# Tracing side-chain replacements in an antibody Fv against a Planctomycetaceae protein

The starting design was an antibody Fv seated against a helix and neighboring loops of its target, the methylated-DNA-[protein]-cysteine S-methyltransferase DNA binding domain-containing protein from Planctomycetaceae. All structures here were computer models, and the effects on binding were predicted from them rather than measured.

Target sequence: MASTRAPAVAEVLWELKRADKLATYCNIATRAGFSAGANGRAMITCMKTIRRDWPHLQWWRAIRDDRTVLAGEHAEELEEWGATITPSEEDRVLVEFDEETKLMIWNEDGSQELANASDDDSEDNDEGGEEE

Starting design: VH: EVQLVQSGAEVKKPGSSVKVSCKASGGTFNRFIISWVRQAPGQGLEWMGVILARSGDTNYAQKFQGRVTITADESTSTAYMELSSLRSEDTAVYYCARAEEGSPSLFGFYYWGQGTLVTVSS VL: NFMLTQPHSVSESPGKTVTISCTRSSGSFGNYYVQWYQQRPGSAPTTVIYDNSKRPSGVPDRFSGSIDSSSNSASLTISGLKTEDEADYYCQSLDSSTDNVVFGGGTKLTVL

Numbering is sequential along each chain, not an antibody scheme. Binder residues are marked VH or VL, and unmarked ones belong to the target.

Along the helix, target W14 was surrounded by VH L52, VH N59, VH F107 and VL D99. VH R31 and VH R54 formed salt bridges to target E11, while VL D99 paired with K17. On the adjoining patch, VH P104 rested against target D53 and W54, and the light chain covered H56.

## 1. VH L106I

This CDR-H3 replacement ranked worse than the starting design. Leucine had touched target A10, whereas the isoleucine design could not be placed reliably. Branching nearer the backbone may have fitted poorly, but there were no dependable contacts to check that against.

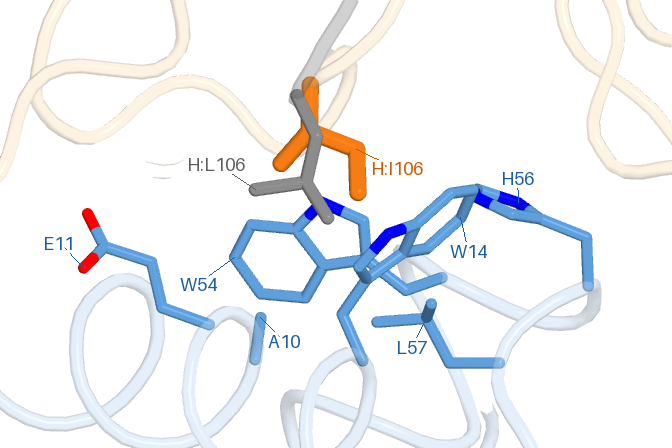
VH L106I near target A10, E11 and W14, with the old side chain gray, the new one orange and target residues blue. Dashes in these pictures mark polar contacts in a single prediction; the text counts only contacts that most of the models share.

## 2. VH P104K

The modelled interface improved with VH P104K, which became the current lead. Lysine preserved this CDR-H3 position's packing against target D53 and W54 and its backbone hydrogen bond to W54. It also added a salt bridge to D53, the likely source of the gain.

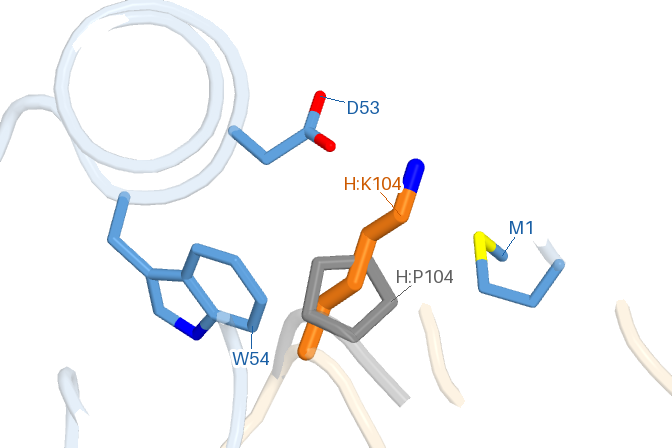
VH P104K beside target D53 and W54.

## 3. VH D57T

VH D57T, in CDR-H2, gave a predicted gain and was carried forward. Aspartate had lain against target R18 but close to the similarly charged E15. Threonine kept the R18 contact and added W14, so relief of repulsion and extra packing may both have helped.

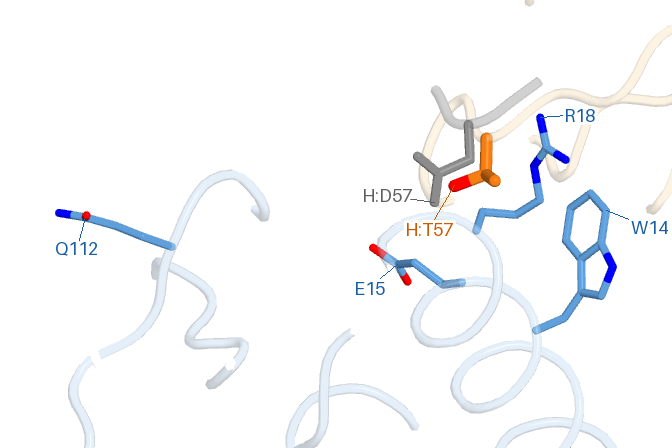
VH D57T among target W14, E15 and R18.

## 4. VH T58Y / VL S96A

This pair ranked better, and both replacements entered the current lead. VH position 58 still hydrogen-bonded to target R18 through its backbone, as VL position 96 did to K17. The alanine gave up serine's contact with H56, while nearby VL D99 gained a salt bridge to R18. That indirect change may have contributed, but neither replacement was tested alone.

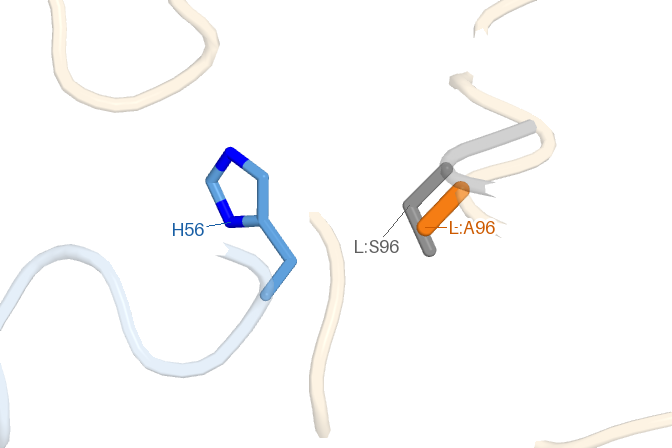
VL S96A next to target H56.

## 5. VH N59D

VH N59D was computed to be unfavorable. In CDR-H2, asparagine had leaned on target W14 and R18 and hydrogen-bonded to R18. Aspartate made a salt bridge to R18 but left W14. The Fv shifted, gaining hydrogen bonds to E15 and Q112 but losing those from VL A96 to K17 and VL D99 to W14. The new charge pair apparently did not repay that disturbance.

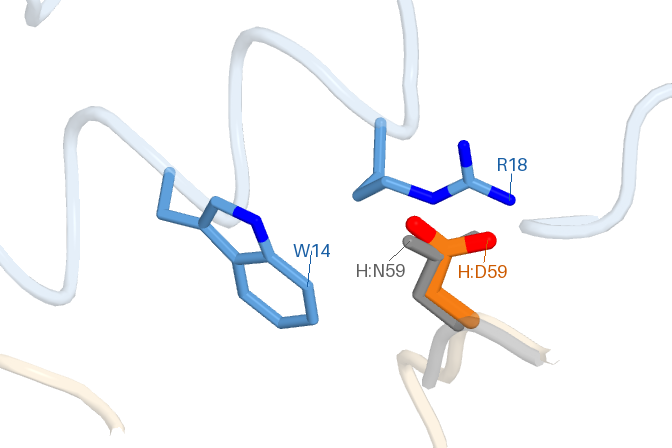
VH N59D with target W14 and R18, the earlier binder superposed on the new pose.

## 6. VL D99A

A large predicted loss followed VL D99A. This CDR-L3 aspartate had hydrogen-bonded to target W14 and formed salt bridges with K17 and R18. Alanine retained only packing against W14, and contacts from VH L106 to L57 and VL A96 to K17 also disappeared. A carboxylate seemed especially well suited to this spot, where an indole NH and basic side chains came together.

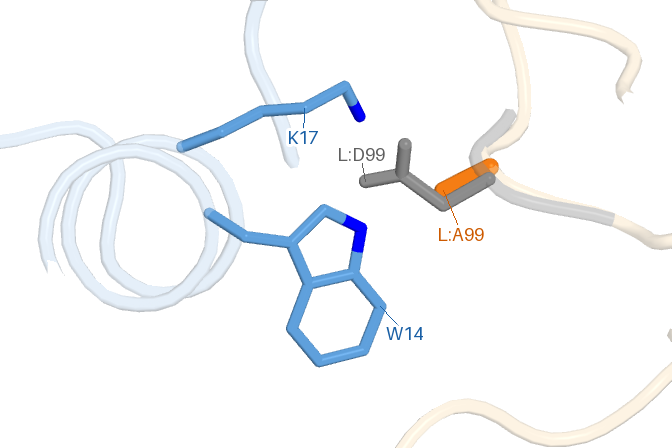
VL D99A with target W14 and K17, the earlier binder superposed on the new pose.

## 7. VH I33V / VH Y58T

The modelled interface deteriorated with this pair. Valine, one carbon smaller than isoleucine, scarcely reached target E11, and VH position 58 lost its backbone hydrogen bond to R18. VH L106 also came away from L57. Looser contact along the helix was a plausible cause, though the replacements' shares could not be separated.

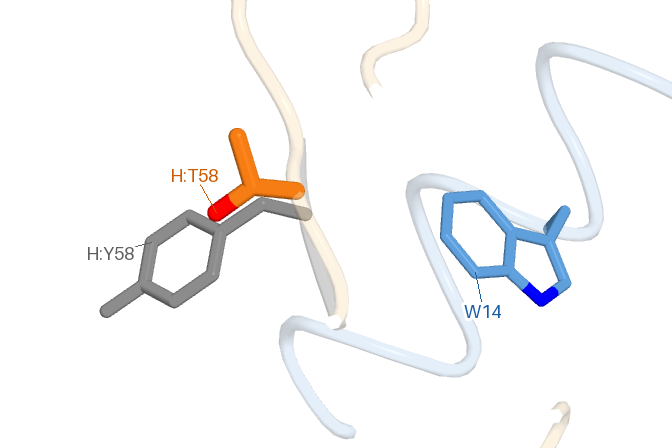
VH Y58T near target W14.

## 8. VH A99K

VH A99K left the ranking essentially unchanged and was not adopted here. Alanine at this CDR-H3 position had no consistent target contact, while lysine formed a salt bridge with E11. The pose shifted, adding light-chain contacts with P55 and H56, but VH R31 lost its own bridge to E11, and some packing at E15 and D53 went too. The gains and losses appeared to cancel.

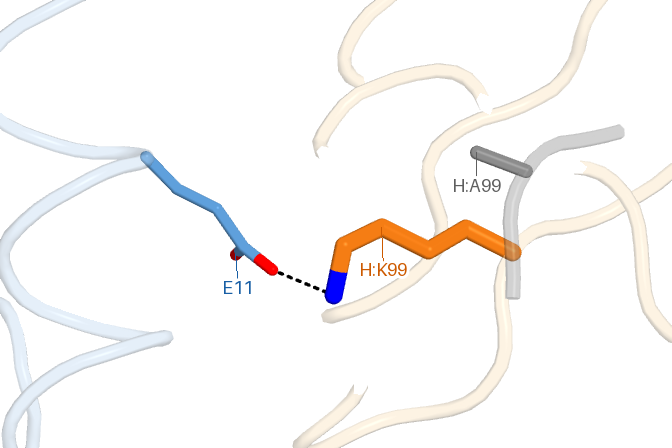
VH A99K beside target E11.

## 9. VH F32D / VH T57V / VH Y58T / VH K104L

Together these replacements ranked worse. Leucine at VH 104 maintained the packing and backbone hydrogen bond but could not form a salt bridge with target D53. Valine at VH 57 lost W14, and VL D99 lost its bridge to R18. VH 32 still had no regular partner, and VH 58 kept its backbone bond. The missing charge pairs were reasonable suspects, but no replacement was isolated.

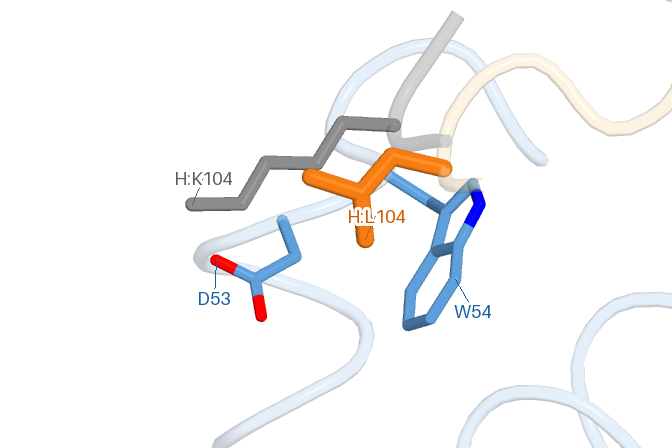
VH K104L against target D53 and W54.

## 10. VH T57V

On its own, VH T57V produced a predicted loss. Both side chains lay against target W14 and R18, so the contacts did not explain it. Since threonine outranked both aspartate and valine, this site near E15 may have preferred something polar but uncharged.

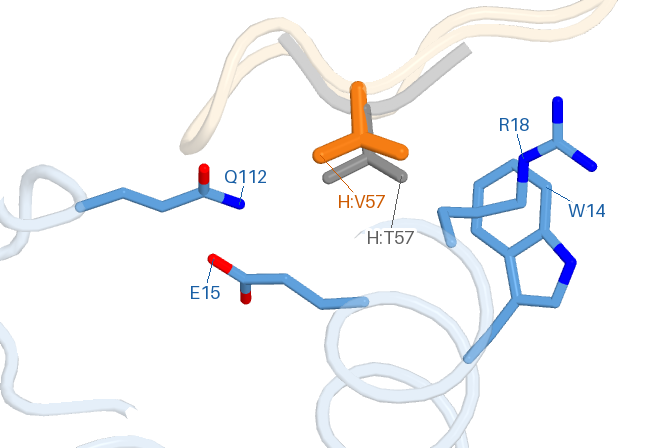
VH T57V among target W14, E15, R18 and Q112.

## 11. VH Y58T / VH A99K / VL N31G / VL A96G

This combination was computed to be favorable and became the current lead. In a shifted pose, VH K99 took over the salt bridge to target E11 from VH R31. VH R54 gained a bridge to E108, VH S55 traded packing for a hydrogen bond to E15, and VH L106 reached E11. VH T58 kept the backbone bond to R18, although VH N59 lost its hydrogen bond there.

The new glycines only grazed the target, and VL 96 no longer bonded to K17. They may have let the light-chain loops settle differently. Because VH A99K alone had been neutral, the gain could be credited only to the set.

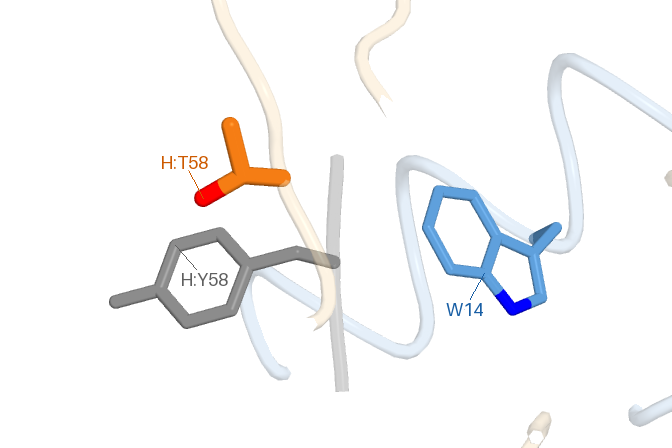
VH Y58T alongside target W14.

## 12. VH S55T

VH S55T ranked worse than the new lead. Serine had hydrogen-bonded to target E15, whereas threonine only brushed E15 and target R31. Neighboring VH R54 also lost its bridge to E108. The added methyl group may have disturbed the geometry of this part of CDR-H2.

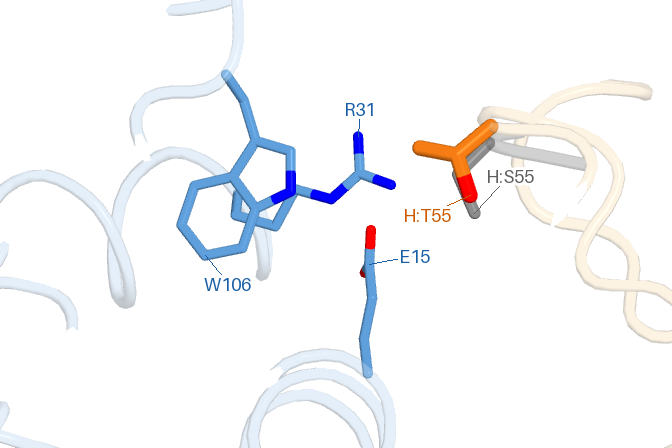
VH S55T near target E15, R31 and W106.

## 13. VH R54L

The prediction hardly moved with VH R54L, and the current lead stayed. Arginine had paired with target E108 and hydrogen-bonded to the backbone of target R31, while sitting near that residue's positive charge. Leucine touched G110 instead. Meanwhile VH R31 picked up the backbone bond and a salt bridge to E11, which, along with reduced repulsion, probably compensated.

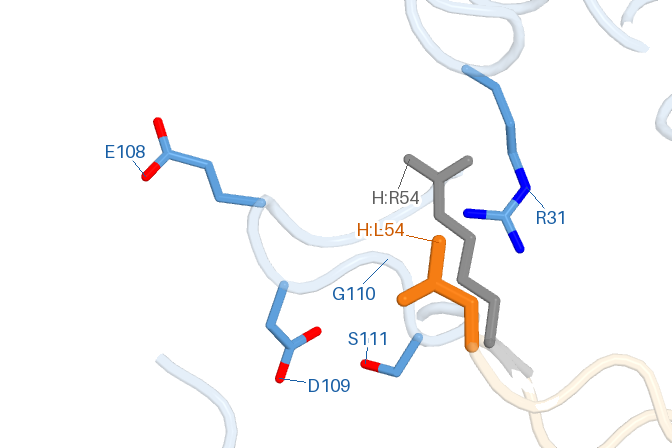
VH R54L with target R31, E108 and G110.

## 14. VL Y33A

The modelled interface deteriorated sharply with VL Y33A. This CDR-L1 tyrosine had rested against target W54 and hydrogen-bonded to the backbone of D53, and alanine did neither. The Fv moved, breaking the links from VL G30 to H56 and VH R54 to E108, although VH K104 gained packing against D53. The tyrosine therefore seemed to help hold the whole orientation.

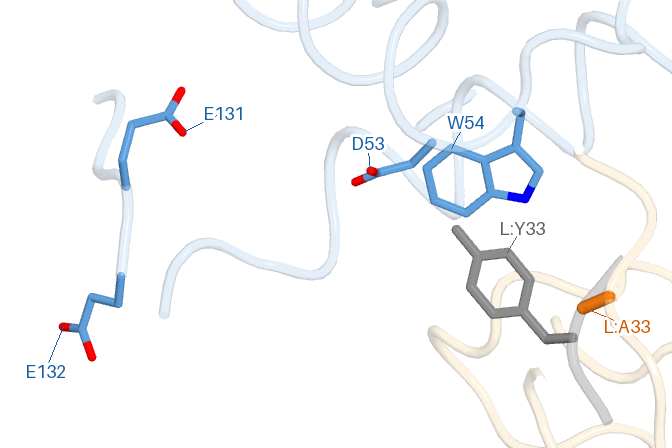
VL Y33A beside target D53 and W54.

## 15. VL G30N / VL N52T

This pair ranked about level with the current lead and was not kept. VL position 30 bonded to target H56 through its backbone, which asparagine could also supply. VL position 52, in CDR-L2, had no lasting contact either way. VL Y33 lost its packing against W54 with little net effect.

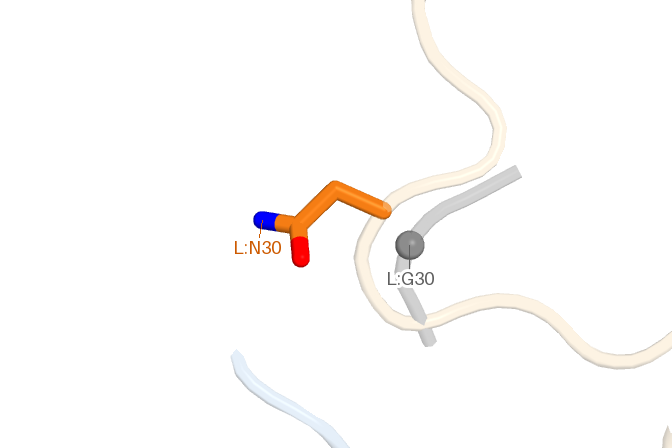
VL G30N, with no target residue near enough to show.

## 16. VH N59P / VL G31Q / VL Y33N / VL G96E

This set was computed to be strongly unfavorable. Proline largely withdrew VH 59 from target W14 and R18, and asparagine at VL 33 lost the tyrosine's hold on D53 and W54. The glutamine reached P55, and the glutamate touched H56 and made a backbone bond to K17, but the shifted pose cost CDR-H2 its links to E15 and E108. Losing the tyrosine probably mattered, given design 14, though the other replacements may have contributed.

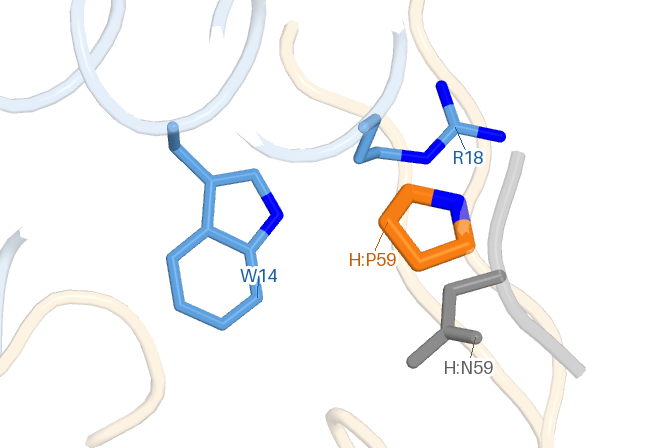
VH N59P with target W14 and R18.

## 17. VH S103V / VH K104Y

These CDR-H3 replacements made no appreciable predicted difference and were not retained. VH 103 remained marginal to target P7. Tyrosine at VH 104 gave up the salt bridge to D53 but spread across P7, D53 and W54, keeping the backbone bond. CDR-H2 exchanged its E108 bridge for contacts with G110 and Q112. Broader packing may have offset the lost charge pairs.

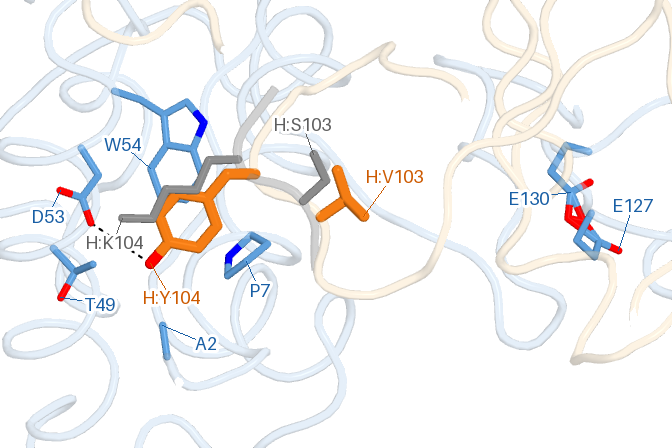
VH S103V / VH K104Y near target P7, D53 and W54.

## The final design and what the predictions favored

Design 11 was the overall best, with a confidently modelled interface that ranked far better than the start. It carried VH D57T / VH A99K / VH P104K / VL N31G / VL S96G, with VH 58 back at its original threonine.

Final sequence: VH: EVQLVQSGAEVKKPGSSVKVSCKASGGTFNRFIISWVRQAPGQGLEWMGVILARSGTTNYAQKFQGRVTITADESTSTAYMELSSLRSEDTAVYYCARKEEGSKSLFGFYYWGQGTLVTVSS VL: NFMLTQPHSVSESPGKTVTISCTRSSGSFGGYYVQWYQQRPGSAPTTVIYDNSKRPSGVPDRFSGSIDSSSNSASLTISGLKTEDEADYYCQSLDGSTDNVVFGGGTKLTVL

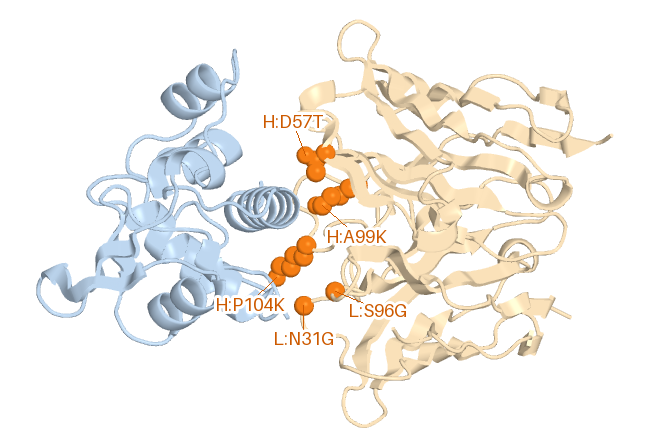
The final complex, with the target pale blue, the binder pale orange and side chains that differ from the start as orange spheres.

The predictions most clearly favored an acidic side chain at VL 99, facing target W14 and K17, and tyrosine at VL 33, against D53 and W54. Along the helix, they preferred small, neutral polar residues in CDR-H2: serine at VH 55, threonine at VH 57 and asparagine at VH 59. Hydrophobic VH L52, VH L106 and VH F107 completed the packing around W14.

At VH 104, lysine paired with target D53 beat proline, and tyrosine was tolerated alongside VH S103V. Lysine at VH 99, facing E11, was part of a gain only in combination, while VH 54 accepted leucine.

The changes to avoid were stripping VL D99 or VL Y33, placing aspartate at VH 57 or VH 59, and the seemingly conservative VH L106I, VH T57V and VH S55T. A new salt bridge alone did not ensure a predicted gain, and it appeared most useful when the surrounding contacts survived.